# Fitting a helical minibinder to a CENP-V/GFA domain

The target, a CENP-V/GFA domain-containing protein from Geminigeraceae, offers a patch of methionines, phenylalanines and prolines edged by acidic and polar groups. A binder must cover the oily surface without stranding polar atoms away from water.

Target: MSSYSCICGKVKVEYSGNPMFVAYCHCVECRKTCAAPYFHGSGFPKDNVKIVNGESTGSFAAKQMPRHFCKDCGTYVYGNAGEFYVLPCGLMDKPPAAQFHIWTSEKAIPVLPEDGLPRFEQGPK

Starting binder, 64 residues: MSRRRRRRRYRKLRNIIRSLYRHFGPNAGFTIELYMRNLSPEDRRMAREIKEAIERGDLDEVLQ

Computed backbone of the complex, before any changes:
């Protein structure tokens, strides 16, 4: 069992098991969601995730999926892709290693790291 | 394994795989392969059947 919290501590996300996938996403929506040059995210089946004090979250319907944040401190805590959640790895003490890059056509950084990972200009094939 | 338990496992896998297609679009195949790597051999076989059925355009899964 692993967990992370928002900045103020009101919202806590507990998760378990192996991730379904781990990605660096360069799309504009992810970059704006996190105010960051790319997003390190990981998918977990919803049965492996528990949102503690979820009543303290707000949400909005983004193009990719509904996104949830702490109403009090603004921390982005998870995205709801239906049968799985996308968890921001930057909030984890031990983030899993990324397996691929997606939406590199929208990258903000001029040169992607030489990490040997597969790169997809849009979604993975 | 009982038929009831197998049907429950199949439906859970199907729902997850459908969500991967919804999230990643027609190019979800790579992420489904990553997901399958973490499944038991039995679940992996079911997941592959589901993936292939969806890719054929057959929305009625083989075991329904």
């Amino acid at each position: 069992m692993s967990s992370y919290s928002c900045i103020c501590g009101k919202v806590k996300v507990e998760y378990s098991g192996n991730p379904m996938f781990v990605a660096y996403c360069h799309c504009v929506e992810c970059r704006k969601t996190c105010a960051a040059p790319y997003f390190h995210g990981s998918g977990f089946p919803k049965d492996n995730v528990k949102i503690v004090n979820g009543e303290s979250t707000g949400s909005f319907a983004a193009k990719q999926m509904p996104r949830h944040f702490c109403k009090d401190c603004g921390t982005y805590v998870y995205g709801n892709a239906g049968e799985f959640y996308v968890l921001p790895c930057g909030l984890m003490d031990k983030p899993p290693a990324a397996q691929f890059h997606i939406w590199t056509s929208e990258k903000a950084i001029p040169v992607l790291p030489e990490d040997g990972l597969p790169r997809f200009e849009q979604g993975p094939k | 394994m009982s038929r009831r338990r197998r049907r429950r496992r199949y439906r859970k896998l199907r729902n997850i795989i459908r969500s991967l297609y919804r999230h990643f679009g027609p190019n979800a195949g790579f992420t489904i392969e990553l997901y399958m790597r973490n499944l038991s051999p039995e679940d992996r076989r079911m997941a592959r059947e589901i993936k292939e059925a969806i890719e054929r355009g057959d929305l009625d899964e083989v075991l329904q």

Every structure and binding outcome here comes from computation, not experiment. Each mutant is compared with the baseline, the best design so far.

## I16K and F30Y

In the binder's first helix, Ile16 rests on target Met20 and Pro45. In its second, Phe30 meets target Phe100, Phe120 and Pro124. Given both changes, predicted binding drops.

Lys16 keeps the same neighbours, Tyr30 leaves Pro124, and binder Lys12 loses its salt bridge to target Asp47. Placing a charge against nonpolar surface is a plausible cost.

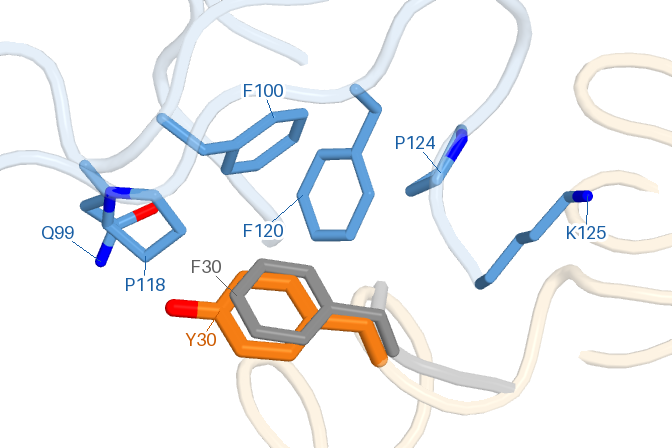
F30Y near target Phe100, Phe120 and Pro124, with the old side chain gray, the new one orange and target residues blue. These views use one predicted model apiece and draw its polar contacts as dashes; the discussion ignores those that don't recur across predictions.

## T31V and Y35W

In the second helix, Thr31 touches target Phe100 and Pro124, while Tyr35 lies against target Met20 and shares a backbone hydrogen bond with it. Modelled binding is enhanced by this pair, which becomes the baseline.

Val31 contacts target Phe21 and Phe100. Trp35 stays on Met20 without the hydrogen bond, and binder Phe24 shifts from target Pro124 toward Phe100 and Ile102. Replacing threonine's hydroxyl with a methyl probably suits the aromatic surroundings, though either change could be responsible.

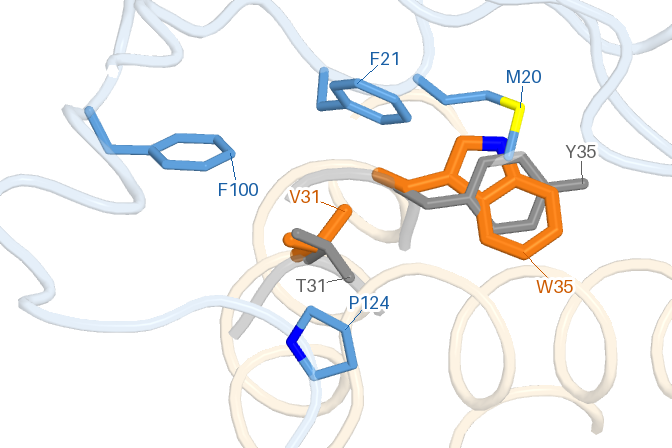
T31V and Y35W beside target Met20, Phe21 and Phe100.

## S19D, H23M and N38V

Binder Ser19 hydrogen-bonds to the backbone of target Glu83 and touches Phe84. His23 contacts target Met65 and Phe84, and Asn38 contacts target Asn18. What follows from these changes is a predicted gain, and all are carried forward.

Met23 extends its reach to target Val86, suggesting that a flexible nonpolar chain fits here. Val38 stays on Asn18. Asp19 preserves the hydrogen bond but brings a like charge close to Glu83, so it may be merely tolerated.

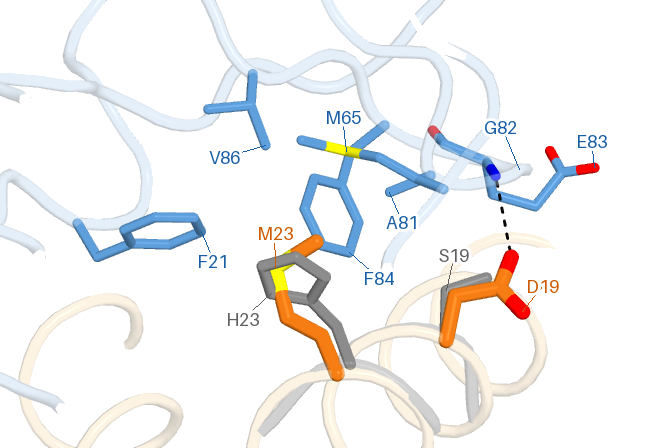
H23M and S19D near target Met65, Glu83, Phe84 and Val86.

## M23W and V38E

Binder Met23 sits against target Met65, Phe84 and Val86, and Val38 against target Asn18. Relative to the baseline, this mutant is computed to bind worse.

Trp23 hydrogen-bonds to the backbone of target Ala81 and reaches Gln64 and Pro124, but abandons Val86. Glu38 hydrogen-bonds to Asn18. The new bonds may not repay the cost of stripping water from polar groups.

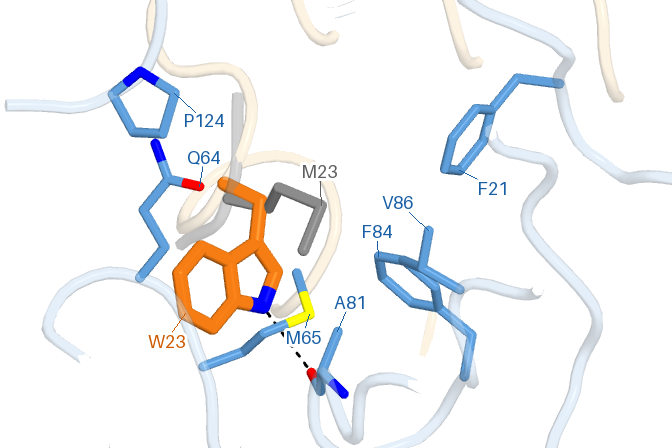
M23W among target Gln64, Met65, Ala81, Phe84 and Val86.

## I16T and F24I

Binder Ile16 now contacts target Met20 and Glu83, while Phe24 nestles among target Phe21, Phe100 and Ile102. As far as predicted binding goes, the pair is strongly detrimental.

The binder adopts a different pose, with Thr16 on target Phe120 and Ile24 on Gln99 and Phe100. Shrinking both hydrophobic side chains probably removes what held the first helix in place.

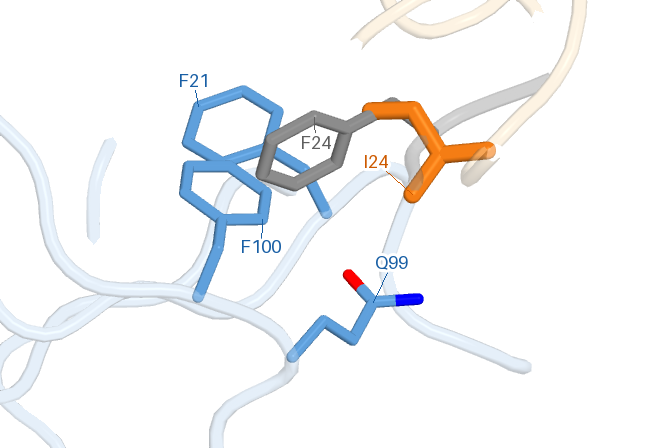
F24I near target Phe21, Gln99 and Phe100, with the old binder laid onto the new pose.

## I16W, R18N and V38Y

Binder Ile16 lies on target Met20 and Glu83, Arg18 only grazes Glu83, and Val38 meets target Asn18. With these changes, expected binding falls sharply.

Trp16 adds Pro45 and a hydrogen bond to the Glu83 backbone, Asn18 of the binder has no lasting contact, and Tyr38 keeps its predecessor's partner. These contacts do not explain the loss.

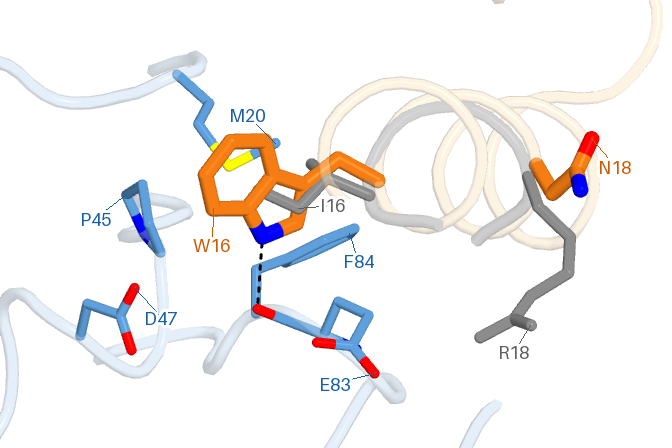
I16W and R18N near target Met20, Pro45 and Glu83.

## D19Y and F24L

Binder Asp19 holds the backbone of target Glu83, and Phe24 contacts target Phe21, Phe100 and Ile102. Modelled binding is greatly diminished by changing both.

Tyr19 hydrogen-bonds to the backbone of target Gln64 instead, and Leu24 retains only Ile102. Binder Leu20 and Met23 also lose contacts. Either the added bulk at 19 or the missing ring at 24 could unsettle the helix.

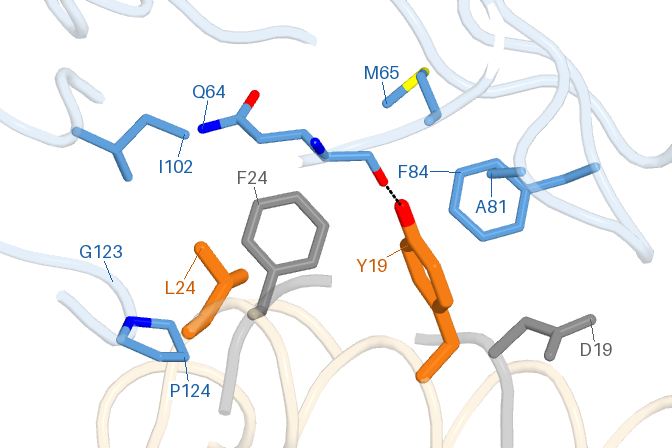
D19Y and F24L near target Gln64, Ala81, Phe84 and Ile102.

## L20I, N27I and F30W

Binder Leu20 touches target Met20, Phe21 and Phe84. Asn27 touches target Phe120, as does Phe30, which also meets Phe100 and Pro118. The changes have no net predicted effect, and the baseline stands.

Ile20 gives up Phe21, Ile27 gains Ile102, and Trp30 keeps the same partners. Position 30 seems to have room for a larger ring.

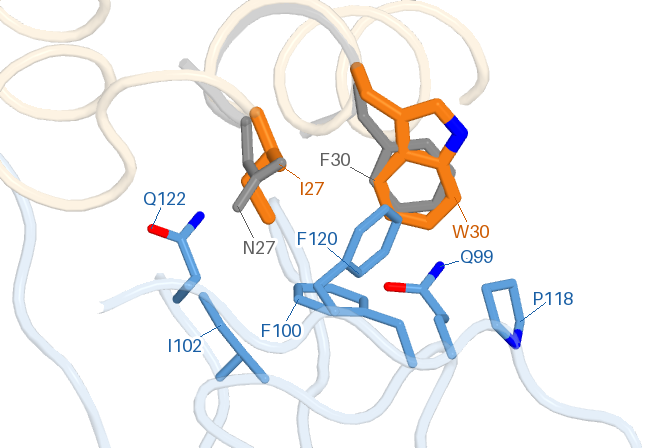
F30W and N27I near target Phe100, Ile102, Pro118 and Phe120.

## L20A and N27G

Binder Leu20 spans target Met20, Phe21 and Phe84, while Asn27 leans on target Phe120. Against the baseline, this mutant is predicted to bind better, and it takes over.

Ala20 only brushes Phe84, and Gly27 scarcely reaches target Pro124 and Lys125. Elsewhere, binder Ile16 regains Pro45, and Phe24 and Phe30 settle on Pro124, although Phe24 leaves Phe100. Smaller residues may let their neighbours seat more comfortably.

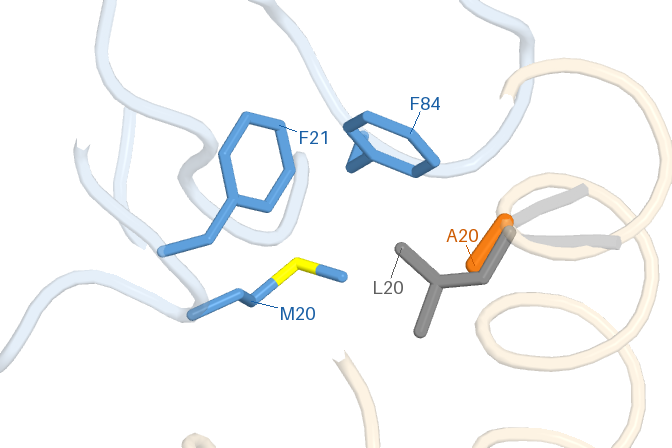
L20A facing target Met20, Phe21 and Phe84.

## N15L, I16L and F30Y

Binder Asn15 touches target Glu83, Ile16 covers Met20, Pro45 and Glu83, and Phe30 meets Phe100, Phe120 and Pro124. For computed binding, these changes are neutral and are not kept.

All those contacts survive, and Leu16 adds target Phe84. Tyrosine's apparent acceptability at 30 casts suspicion on Lys16 in the first mutant, although the baseline has since changed.

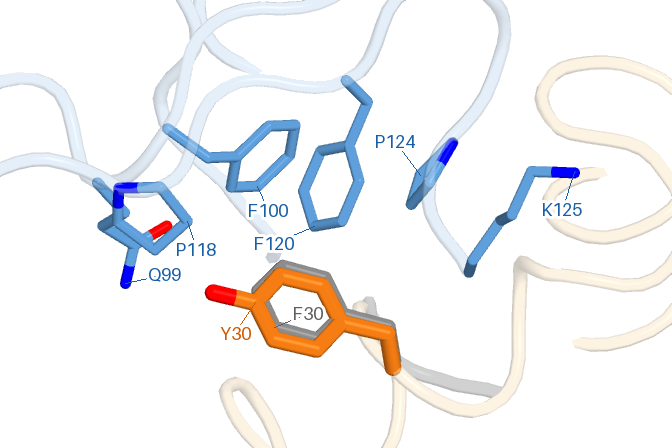
F30Y beside target Phe100, Phe120 and Pro124.

## F30N and V38Q

Binder Phe30 lies against target Phe100, Phe120 and Pro124, and Val38 against target Asn18. Predicted binding weakens with this pair.

Asn30 and Gln38 hydrogen-bond to the backbones of target Lys125 and Pro19, respectively. The ring's contacts vanish, and binder Leu34 loses target Gln99 and Phe100. These polar bonds seem a poor trade for aromatic packing.

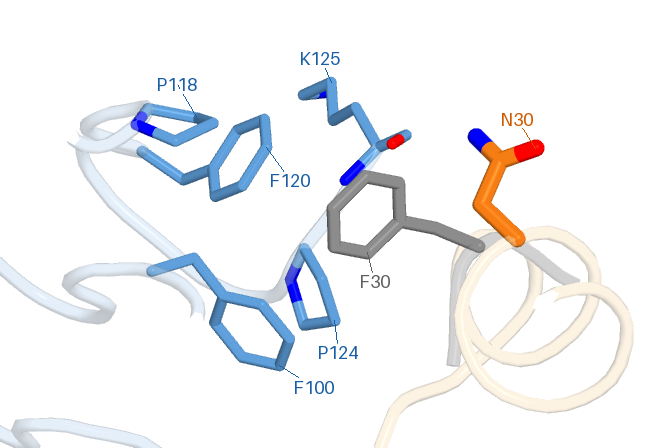
F30N near target Phe100, Phe120, Pro124 and Lys125.

## I16H, A20Y and W35L

Binder Ile16 and Trp35 both contact target Met20, while Ala20 skims target Phe84. Expected binding is severely reduced by these changes.

No reliable pose emerges, so new contacts cannot be read. Tyrosine may overcrowd position 20, and histidine may be too polar for 16.

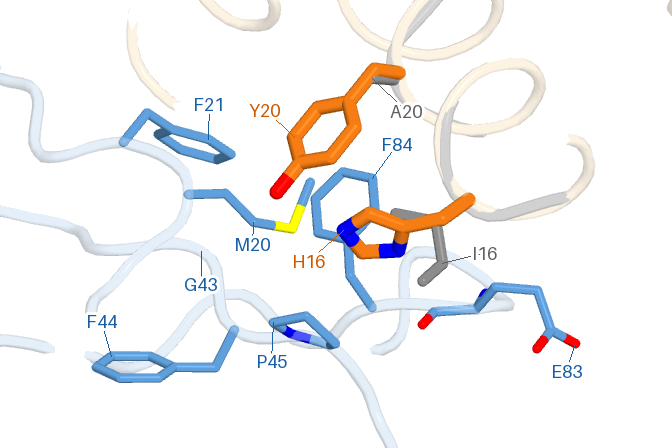
I16H and A20Y near target Met20, Phe21, Pro45 and Phe84, with the mutant laid onto the earlier design's pose.

## K12I, I16A and V38P

Binder Lys12 forms a salt bridge with target Asp47, Ile16 covers Met20, Pro45 and Glu83, and Val38 touches Asn18. What follows is a large predicted impairment.

Again the binder's placement is uncertain. Losing the charge pair, shrinking position 16 and putting proline into a helix could each contribute.

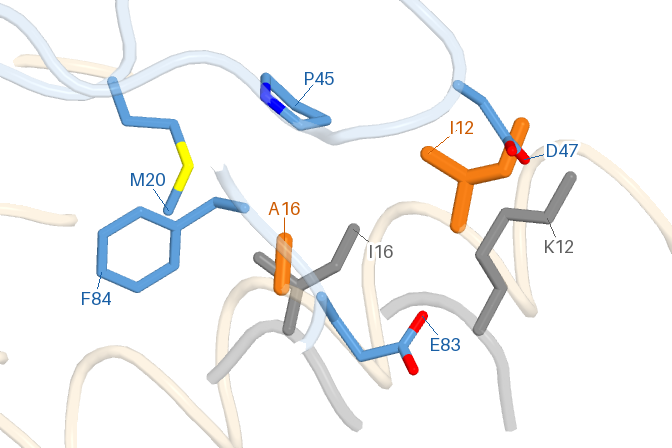
I16A and K12I near target Met20, Pro45 and Asp47.

## N15L, I16L and R45A

Binder Asn15 and Ile16 share target Glu83, with Ile16 also on Met20 and Pro45. Arg45, in the third helix, has no steady partner on the target. The mutant is computed to be about equivalent to the baseline, which stays.

Leu15 remains on Glu83, Leu16 adds Phe84, and Ala45 stays clear of the target, so position 45 probably matters little.

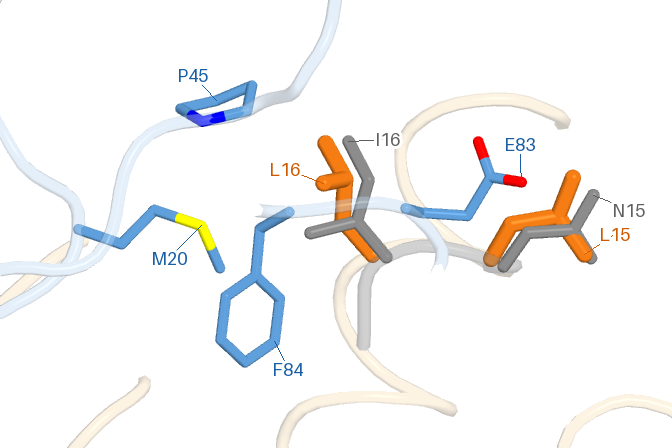
I16L and N15L beside target Met20, Pro45, Glu83 and Phe84.

## N15L and I16L

Binder Asn15 again starts on target Glu83, and Ile16 on Met20, Pro45 and Glu83. For predicted binding, the pair is neutral and is set aside.

Leu16 reaches Phe84 as before, probably serving as a like-sized substitute for isoleucine. The similar result with Arg45 intact suggests that R45A contributes little.

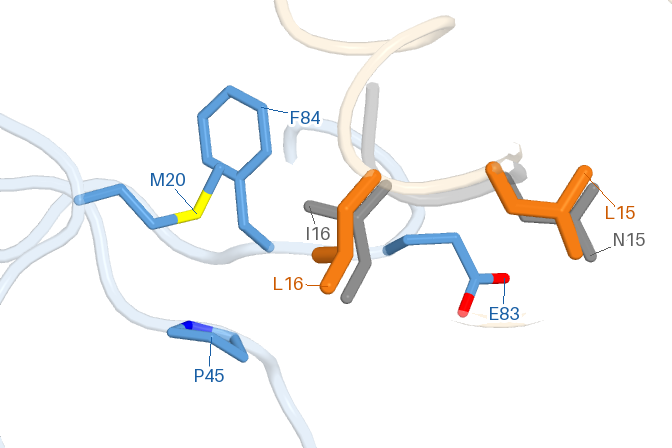
I16L and N15L near target Met20, Glu83 and Phe84.

## I16L, F30Y and R45A

Binder Ile16 contacts target Met20, Pro45 and Glu83, Phe30 contacts Phe100, Phe120 and Pro124, and Arg45 makes no lasting contact. Given these changes, modelled binding stays level, and so the baseline remains.

Leu16 adds Phe84, Tyr30 keeps the ring's partners, and Ala45 remains uninvolved. Conserving shape and character appears to conserve the interface.

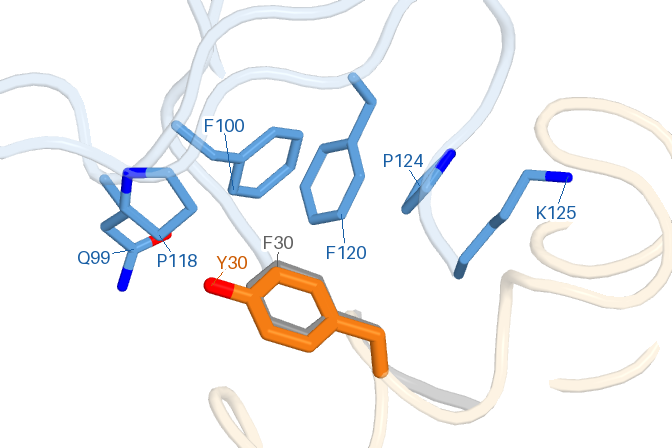
F30Y against target Phe100, Phe120 and Pro124.

## What this target asks of a binder

The best design carries S19D, L20A, H23M, N27G, T31V, Y35W and N38V. It is predicted to bind far better than the start, with a confidently modelled interface.

Final binder: MSRRRRRRRYRKLRNIIRDAYRMFGPGAGFVIELWMRVLSPEDRRMAREIKEAIERGDLDEVLQ

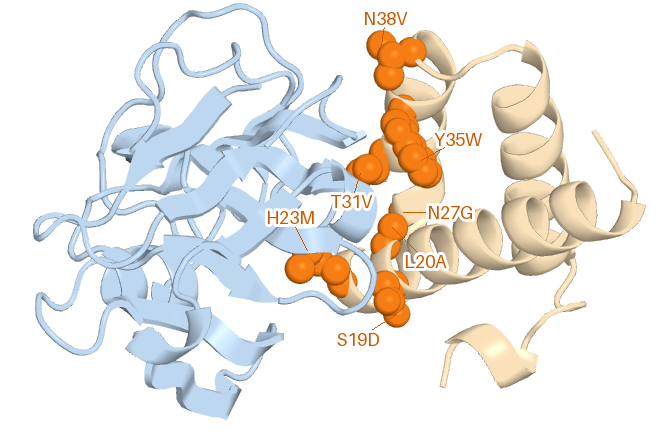
The whole final complex, with the target pale blue, the binder pale orange and side chains that differ from the start as orange spheres.

The predictions favor a nonpolar face across the binder's first two helices, though grouped changes leave individual credit uncertain. They favor isoleucine or leucine at 16 over target Met20 and Pro45, methionine at 23 against Met65, Phe84 and Val86, and phenylalanine at 24 against Phe21. Position 30 suits an aromatic ring beside target Phe100 and Phe120. Binder Val31, Leu34, Trp35 and Val38 complete the face, with small residues at 20 and 27.

At the rim, the best model keeps binder Lys12 paired with target Asp47, and Asp19 bonded to the Glu83 backbone. The predictions argue against polar, tiny or bulky residues at 16, losing the ring at 24 or 30, and exchanging nonpolar packing for extra hydrogen bonds.